Binder swaps at the surface of RuvC

The target is the crossover junction endodeoxyribonuclease RuvC from Anaeromyxobacter dehalogenans.

Target sequence: MIVLGIDPGSRRCGYGVVAREGARLTVVESGVLVPGDLPMAQRLGRILDGLDALIARARPAEASVEAVFSGASPRSALVLGQARGVALAAAARAGLPVFEYAPSEVKLAFTGNGRAGKDQMLRTARMLLGAAPGLSDEADALAIAVCHLARRAFAVPAAGAGRAAAARAAAARLRPSRRDHRGTP

Starting minibinder sequence: RKAEAGAFRFPEGLIIGVREDGKPSWYMFDKSSSEEDVEEIRRLLRRYAEKNPSARRVLDEFERFFR

The two are predicted to dock like this:
């Protein structure tokens, strides 16, 4: 089972691809997409291209993102929403069901502490990945992927899929039916 | 001899991280984990615990989870 965790951002987009086989977890690929000093639209376009290439290369079965909590300013929420929308679009275009987790759920699954700060998240990622991961965005994306692997048997896909599609996706996760019957392009 | 171990508990399960000679290995368990997978990691943790106090603490947490 291979899942993609995404920590969206318009200037830095963290990603982590984690595989589970039995009890074993393996980091397939992780990093940070950095589009450069460009206007917002161009940055979002480069992030979309990077996520498309990653998904084609790593072939995850499911995608996960952190849920947005209230408390941010309207402008900050808008900027985060734009970057998050790109991540959702990349997953949807690839046919990936998308799942959302509260920040406390992600922190709890990754560190054992639902109130973990950035330092604890980064220390945990360094311990599990070896040498220091590049940035906290990468560590956060890996934590989101691990959280989904821990919880996927009980999860419902994000609302964009509708109730019937969510039920089918949940059933497929409990019985890992092959999805490759649709053939190739 | 540079073996390190850590355990991370979440509501439905347990994540075990082990580093040996700089190489990380990760394992995830819940109450439905197979006895084969559990016993494989138990043997690994017992081997490390003979020489490493951090692995002994992880082994204790692992056994408490599956008691």
């Amino acid at each position: 089972m291979i899942v993609l965790g995404i920590d969206p951002g318009s200037r830095r987009c963290g990603y982590g691809v984690v595989a589970r086989e039995g009890a074993r977890l393996t980091v397939v690929e992780s990093g940070v997409l950095v589009p450069g000093d460009l206007p917002m639209a161009q940055r979002l376009g480069r992030i979309l291209d990077g996520l498309d290439a990653l998904i084609a290369r790593a072939r995850p079965a499911e995608a996960s993102v952190e849920a947005v909590f209230s408390g941010a300013s309207p402008r900050s929420a808008l900027v985060l929403g734009q970057a998050r929308g790109v991540a959702l679009a990349a997953a949807a275009r690839a046919g990936l069901p998308v799942f959302e987790y509260a920040p406390s759920e992600v922190k709890l699954a990754f560190t054992g502490n639902g109130r973990a700060g950035k330092d604890q998240m980064l220390r945990t990622a360094r311990m599990l990945l070896g040498a220091a991961p590049g940035l906290s965005d990468e560590a956060d994306a890996l934590a989101i992927a691990v959280c989904h692997l821990a919880r996927r048997a009980f999860a419902v896909p994000a609302a964009g899929a509708g109730r019937a599609a969510a039920a089918r996706a949940a059933a497929a996760r409990l019985r890992p039916s092959r999805r490759d019957h649709r053939g190739t392009p | 001899r540079k073996a390190e171990a850590g355990a991370f508990r979440f509501p439905e399960g347990l994540i075990i991280g082990v580093r040996e000679d700089g190489k990380p290995s990760w394992y995830m368990f819940d109450k439905s984990s197979s006895e084969e997978d559990v016993e494989e990691i138990r043997r690994l943790l017992r081997r490390y615990a003979e020489k490493n106090p951090s692995a002994r603490r992880v082994l204790d947490e692992f056994e408490r989870f599956f008691r």

Every structure here is computed, so read each effect on binding as a prediction, not a measurement.

1. The first design makes F8W in the binder's first strand, W26Y in its third strand and I41M in its first helix. The starting binder cannot be placed reliably, so its contacts are unknown. Versus the start, this design is predicted to bind better, and the swaps stay. Y26 pairs its backbone with target L25 and hydrogen-bonds to the backbone of target M127, L128 and G130. W8 rests on target M127, while M41 makes no lasting contact. The strand pairing plausibly anchors the binder, though no swap can be credited alone.

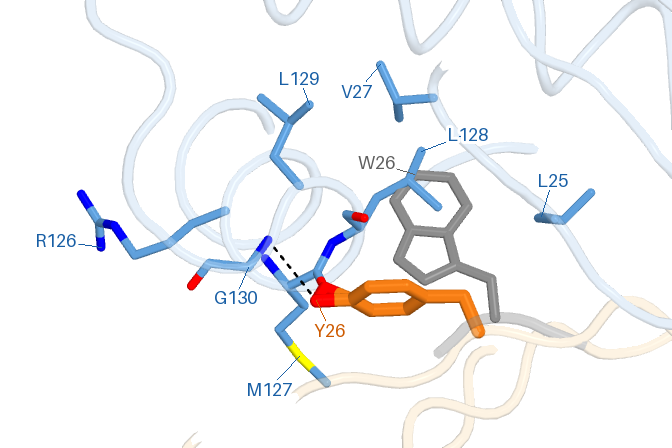
W26Y, with the old side chain gray, the new one orange, and target residues including L25, M127 and L128 blue. The close-ups each come from a single predicted structure, whose polar contacts are dashed; the text follows the consensus of the predictions, so the two can differ.

2. Next come P11G, G17A and A55V. Only the loop proline touches the target, at L108. With these swaps, predicted binding comes out about equal to the best design so far, and they are dropped. The binder shifts and A17 meets target L128, but binder E12 loses its salt bridge to target R151. Gains and losses may cancel.

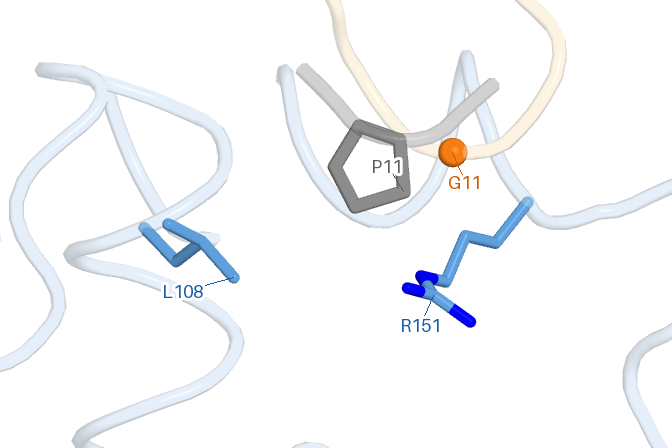
P11G beside target L108 and R151.

3. P11G returns with G13V in the second strand and P24S and S25A in the third. P11 lies on target L108 and P24 on target G130; the others lack steady contacts. As a result of these swaps, predicted affinity increases, and all are kept. The binder shifts, and its D37 hydrogen-bonds to the backbone of target A23. The new residues at most graze the target, so the benefit may come from relieving a strand of proline, which lacks a backbone hydrogen-bond donor.

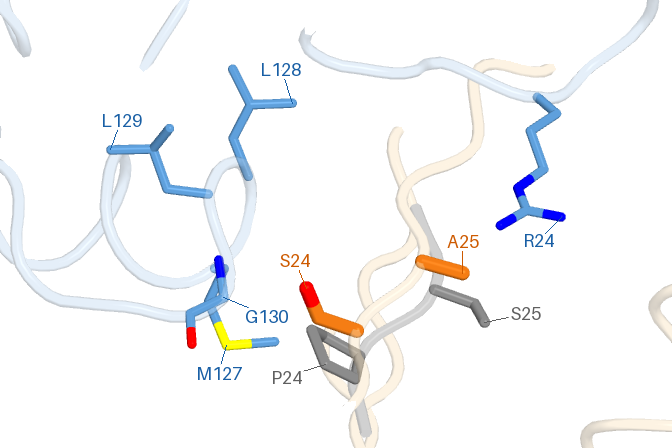
P24S and S25A near target R24, M127 and G130.

4. This design combines E12L, Y26W, M28I and F29W. On the target, E12 touches F154, Y26 touches L25, M127 and L128, M28 sits among R20, L25, L149 and A150, and F29 covers A23. The predicted effect is probably unfavorable, and the swaps are discarded. W26 additionally reaches target F110 and T124, and the other three keep their partners, but binder D37 leaves target A23. More packing need not mean a better fit.

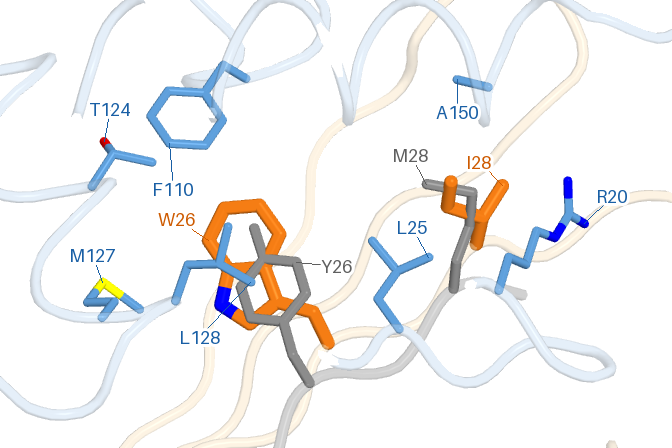
Y26W and M28I among target R20, L25, F110 and L128.

5. Now take G17A, Y26A and M28L. G17 grazes target M127, while Y26 and M28 both lean on target L25. Versus the best design so far, this one is predicted to bind about equally well and is set aside. A26 keeps the strand pairing, L28 keeps methionine's contacts, and A17 meets target M127 and L128. The ring at 26 seems dispensable in this combination.

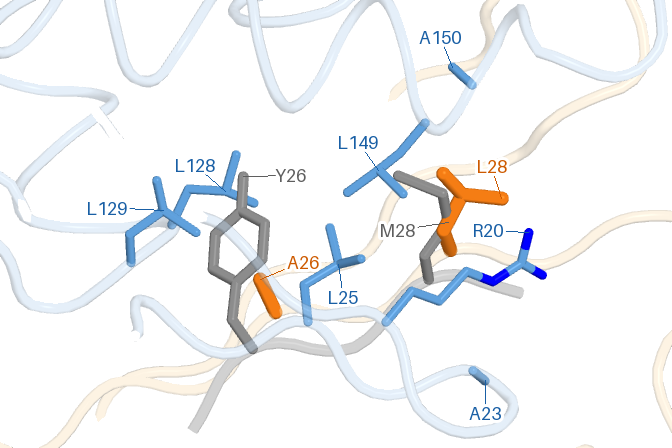
M28L and Y26A with target L25, L128, L149 and A150.

6. A25D, Y27Q and M28W all alter the third strand. A25 brushes target R24, Y27 lies across target A23 and R24, and M28 fills the pocket by target L149. With these swaps, predicted binding comes out far weaker, and they are rejected. No reliable placement remains. Tryptophan may overfill the pocket, or the tyrosine ring may be missed.

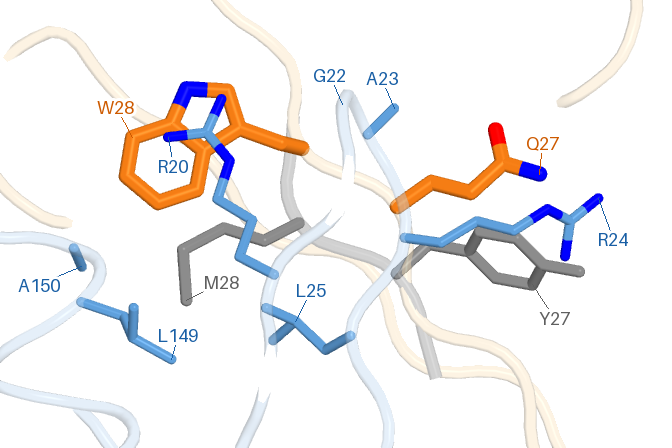
M28W and Y27Q with target A23, R24, L25 and L149.

7. The swaps are F10W, Y26V and D37S. F10 touches target A109 and A150, Y26 pairs with target L25, and D37 bonds to target A23. As a result of the swaps, predicted affinity decreases sharply, so none stays. W10 spreads onto target E105, L108, C147 and R151, V26 keeps the pairing, and S37 loses contact. That loss or tryptophan's bulk may matter, but the contacts do not clearly explain so large a drop.

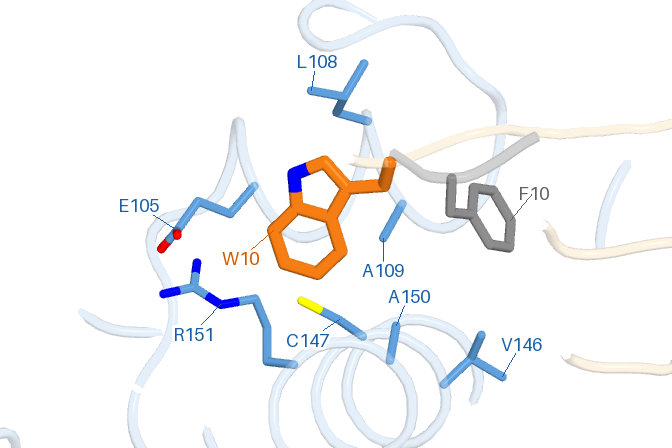
F10W among target E105, A109, A150 and R151.

8. V18W, A25Y, D30Y and D37F each introduce an aromatic ring. V18 and A25 skim target M127 and R24 respectively, loop residue D30 forms a salt bridge with target R20, and D37 holds target A23. The predicted effect is strongly unfavorable, and the design is dropped. The binder has no dependable position, perhaps because bulky rings crowd the interface while two polar anchors disappear.

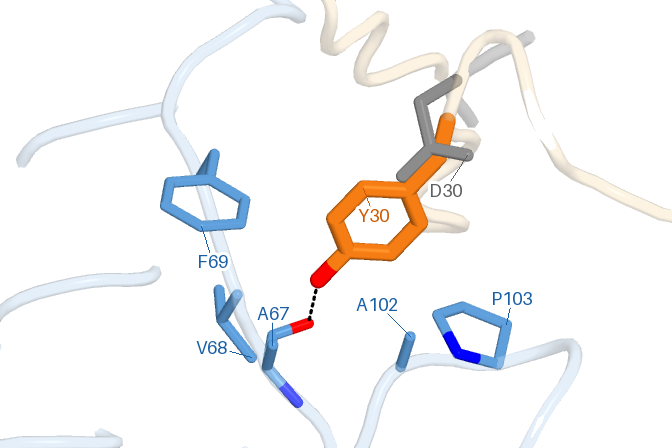
D30Y, with the old binder laid onto the new pose, near target V68, F69 and P103.

9. Consider F10V, Y26L and M28Q. F10 contacts target A109 and A150, while Y26 and M28 share target L25. Versus the best design so far, this one is predicted to bind about as well and is not adopted. In a shifted pose, L26 reaches target L129 and V146, and Q28 hydrogen-bonds to the backbone of target V146 and A150. Those bonds may offset the cost of burying an amide.

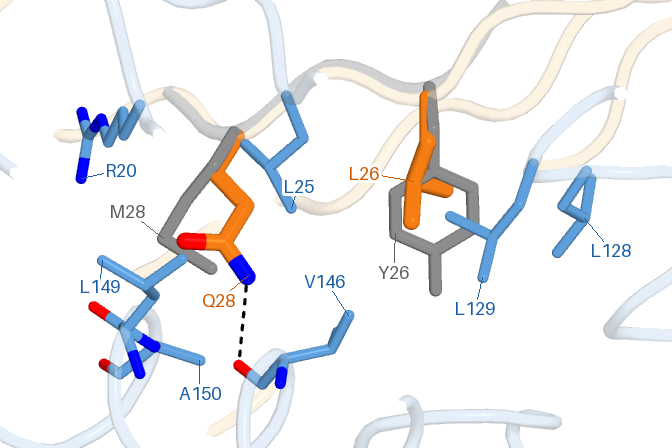
M28Q and Y26L, with the old binder laid onto the new pose, by target L25, V146 and A150.

10. W8F, S24P and Y26W restore starting residues. W8 and Y26 rest against target M127, which S24 only brushes. With these swaps, predicted binding comes out probably weaker, and they are left behind. F8 lies along target A109 to G112, P24 meets target L128 and L129, and W26 reaches target F110 and V146. Binder D37 loses its hydrogen bond, as in design 4, so tryptophan at 26 may disturb the binder's seating.

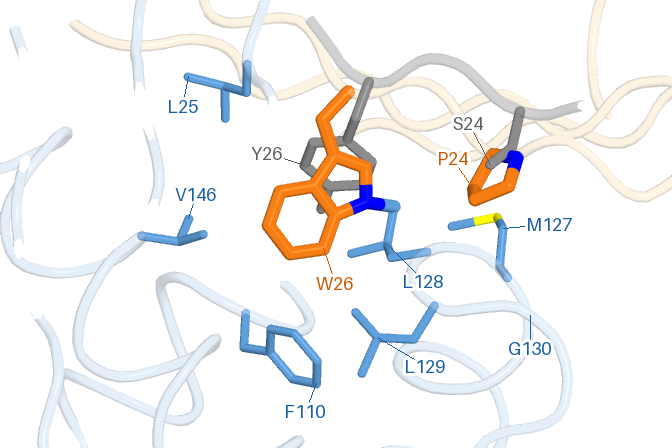
Y26W and S24P near target L25, F110, L128 and L129.

11. Next are G17M, Y27S and D37Q. G17 lies close to target M127, Y27 covers target A23 and R24, and D37 bonds to target A23. As a result of these swaps, predicted affinity decreases steeply, and they are discarded. The complex has no trustworthy arrangement. Methionine may need more room than 17 offers, and the other swaps may loosen the hold around target A23.

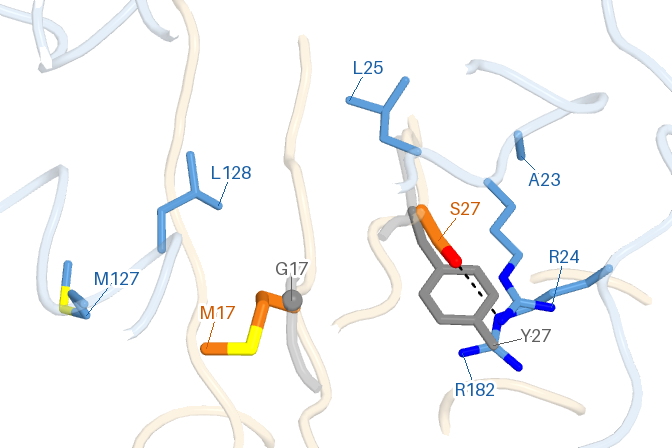
Y27S and G17M, with the old binder laid onto the new pose, near target A23, R24 and M127.

12. G6R in the first strand joins G17A and R19E in the second. Both glycines graze target M127, and R19 sits near the like-charged target R126. The predicted effect is favorable, making this the best design so far. R6 hydrogen-bonds to the backbone of target T111, A17 rests on target M127, and E19 removes the charge repulsion. Since G17A also appears in two neutral designs, the other swaps may contribute more.

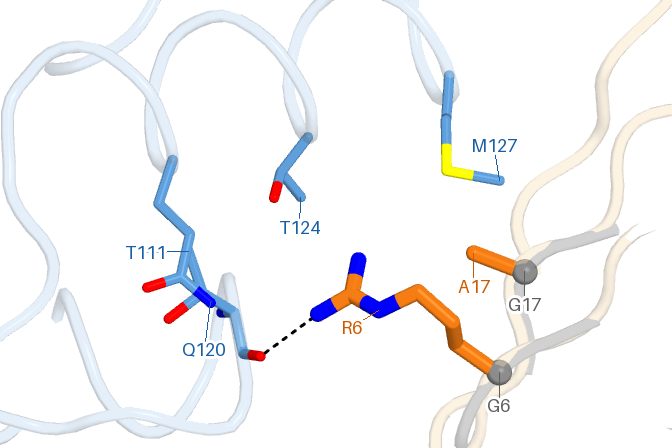
G6R and G17A, with the old binder laid onto the new pose, beside target T111 and M127.

13. This design makes W8F, A17I, A25S and M28L. W8 now bonds to the backbone of target A109 and lies along target F110 to G112. A17 touches target M127, A25 touches target R24, and M28 occupies its pocket. With these swaps, predicted binding comes out weaker, and none is kept. S25 bonds to target R24 and L28 keeps the pocket contacts, but F8 lacks tryptophan's hydrogen-bond donor and binder D30 loses its salt bridge. Those losses, or crowding by I17, may explain the result.

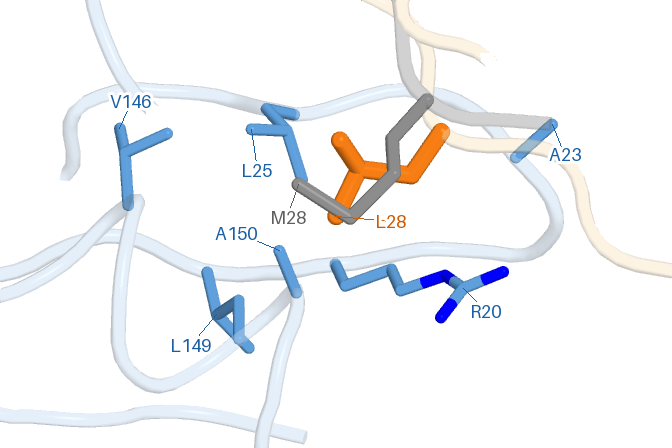
M28L among target R20, L25, L149 and A150.

14. Now come R6E, W8Y, S24P and M28I. R6, W8 and S24 hydrogen-bond to the target backbone at T111, A109 and M127 respectively, and M28 pairs with target A23. Versus the best design so far, this one is predicted to bind far worse and is rejected. It cannot be placed with confidence. Disturbing several hydrogen bonds while returning proline to the strand is a plausible cause.

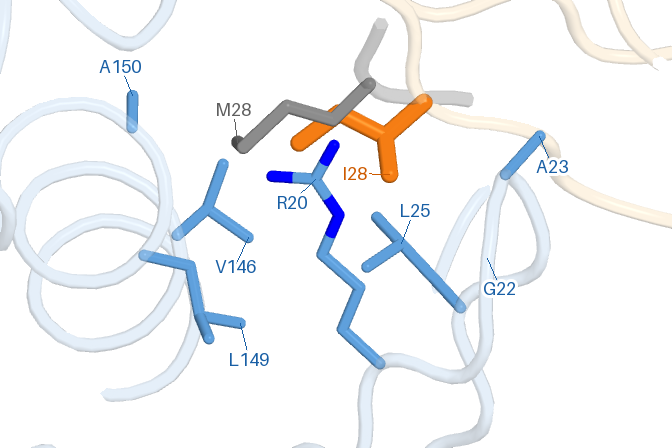
M28I with target R20, A23, L25 and L149.

15. The swaps are W8F, S24V, A25S and Y27W. W8 and S24 bond to the target backbone, while A25 and Y27 touch target R24. As a result of the swaps, predicted affinity decreases greatly, and they are dropped. F8 and V24 still lie against the target but lose those bonds, S25 has no steady partner, and W27 keeps tyrosine's neighbors. Nonpolar contact apparently fails to replace the hydrogen bonds, though the larger ring at 27 could also contribute.

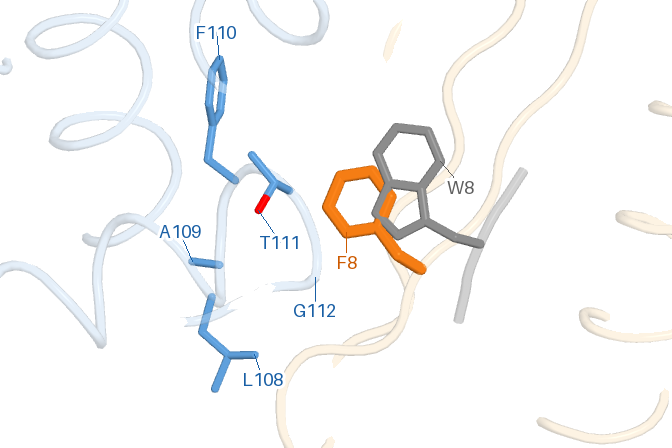
W8F alongside target L108 to G112.

16. Take F10D, Y26L and M28L. F10 lies among target E105, L108, A109, C147, A150 and R151. Y26 touches target L25, L128 and V146 and bonds to the backbone of target F110, and M28 fills its pocket. The predicted effect is favorable, and all three swaps carry forward. D10 forms a salt bridge with target R151, L26 nestles against target L25, T124 and L128, and L28 preserves methionine's contacts. Charge pairing and a compact nonpolar fit may both help.

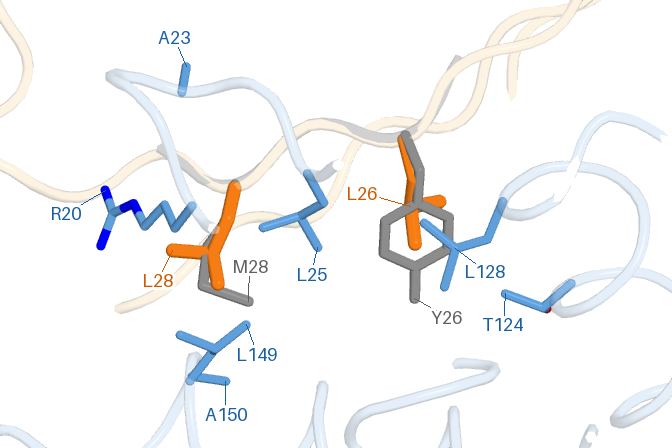
M28L and Y26L against target L25, T124, L128 and L149.

17. D10F and L28Q accompany R56Q in the second helix. D10 pairs with target R151, L28 sits by target L149 and A150, and R56 has no steady contact. Versus the best design so far, this one is predicted to bind about equally well and is not retained. F10 recovers its broad packing, and Q28 again bonds to the backbone of target V146 and A150. The salt bridge at 10 therefore looks replaceable.

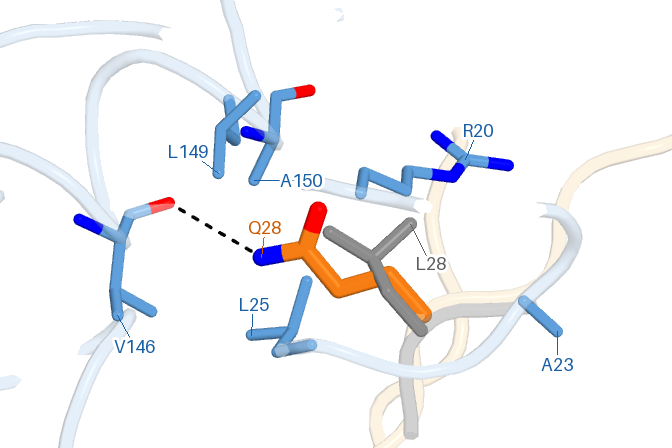
L28Q among target L25, V146, L149 and A150.

18. This design makes R9L, Y27D and D37V. R9 skims target L108, Y27 covers target A23 and R24, and D37 touches target A23. With these swaps, predicted binding comes out far weaker, and they are discarded. D27 gains a salt bridge to target R24 and V37 still touches target A23, while L9 has no steady contact. A probably exposed salt bridge may be poor compensation for losing the ring at 27 and the acid at 37.

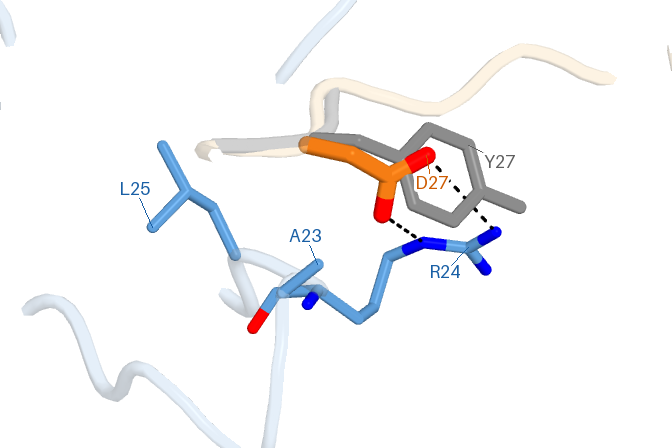
Y27D beside target A23, R24 and L25.

The best design overall is design 16, which carries the swaps accumulated through designs 1, 3, 12 and 16 and is predicted to bind far better than the start.

Final sequence: RKAEARAWRDGEVLIIAVEEDGKSALYLFDKSSSEEDVEEMRRLLRRYAEKNPSARRVLDEFERFFR

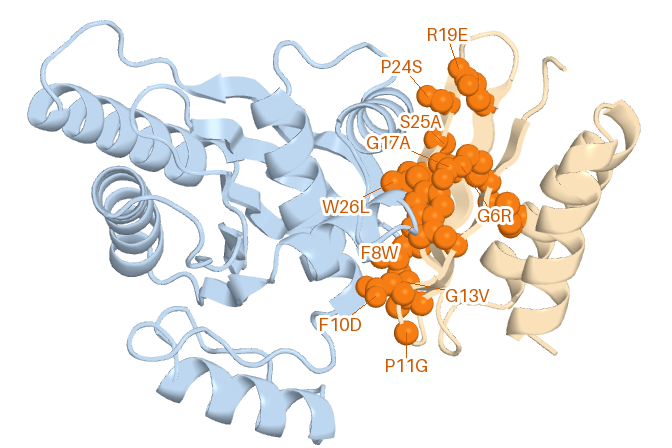
The final complex, with the target pale blue, the binder pale orange, and side chains that differ from the start as orange spheres.

The predictions favor a binder strand whose backbone pairs with target L25 and A23 through positions 26 and 28. Leucine suits both, and the pocket at 28 also accepts methionine or glutamine. Nearby, they favor tyrosine at 27 over target A23 and R24, aspartate at 30 facing target R20, and phenylalanine at 29 and aspartate at 37 against target A23. Tryptophan at 8 supplies packing and a hydrogen bond along target A109 to G112, while small residues, alanine at 17 and serine at 24, fit against target M127. Position 10 can offer either an acid to target R151 or a phenyl ring to the surrounding helices.

Because the swaps come in groups, the cautions are inferences. Every design that replaces Y27 or D37 is predicted to bind far worse. The predictions also lean against losing W8, and against tryptophan at 10, 26 or 28, large side chains at 17, proline or valine at 24, valine at 26 and isoleucine at 28.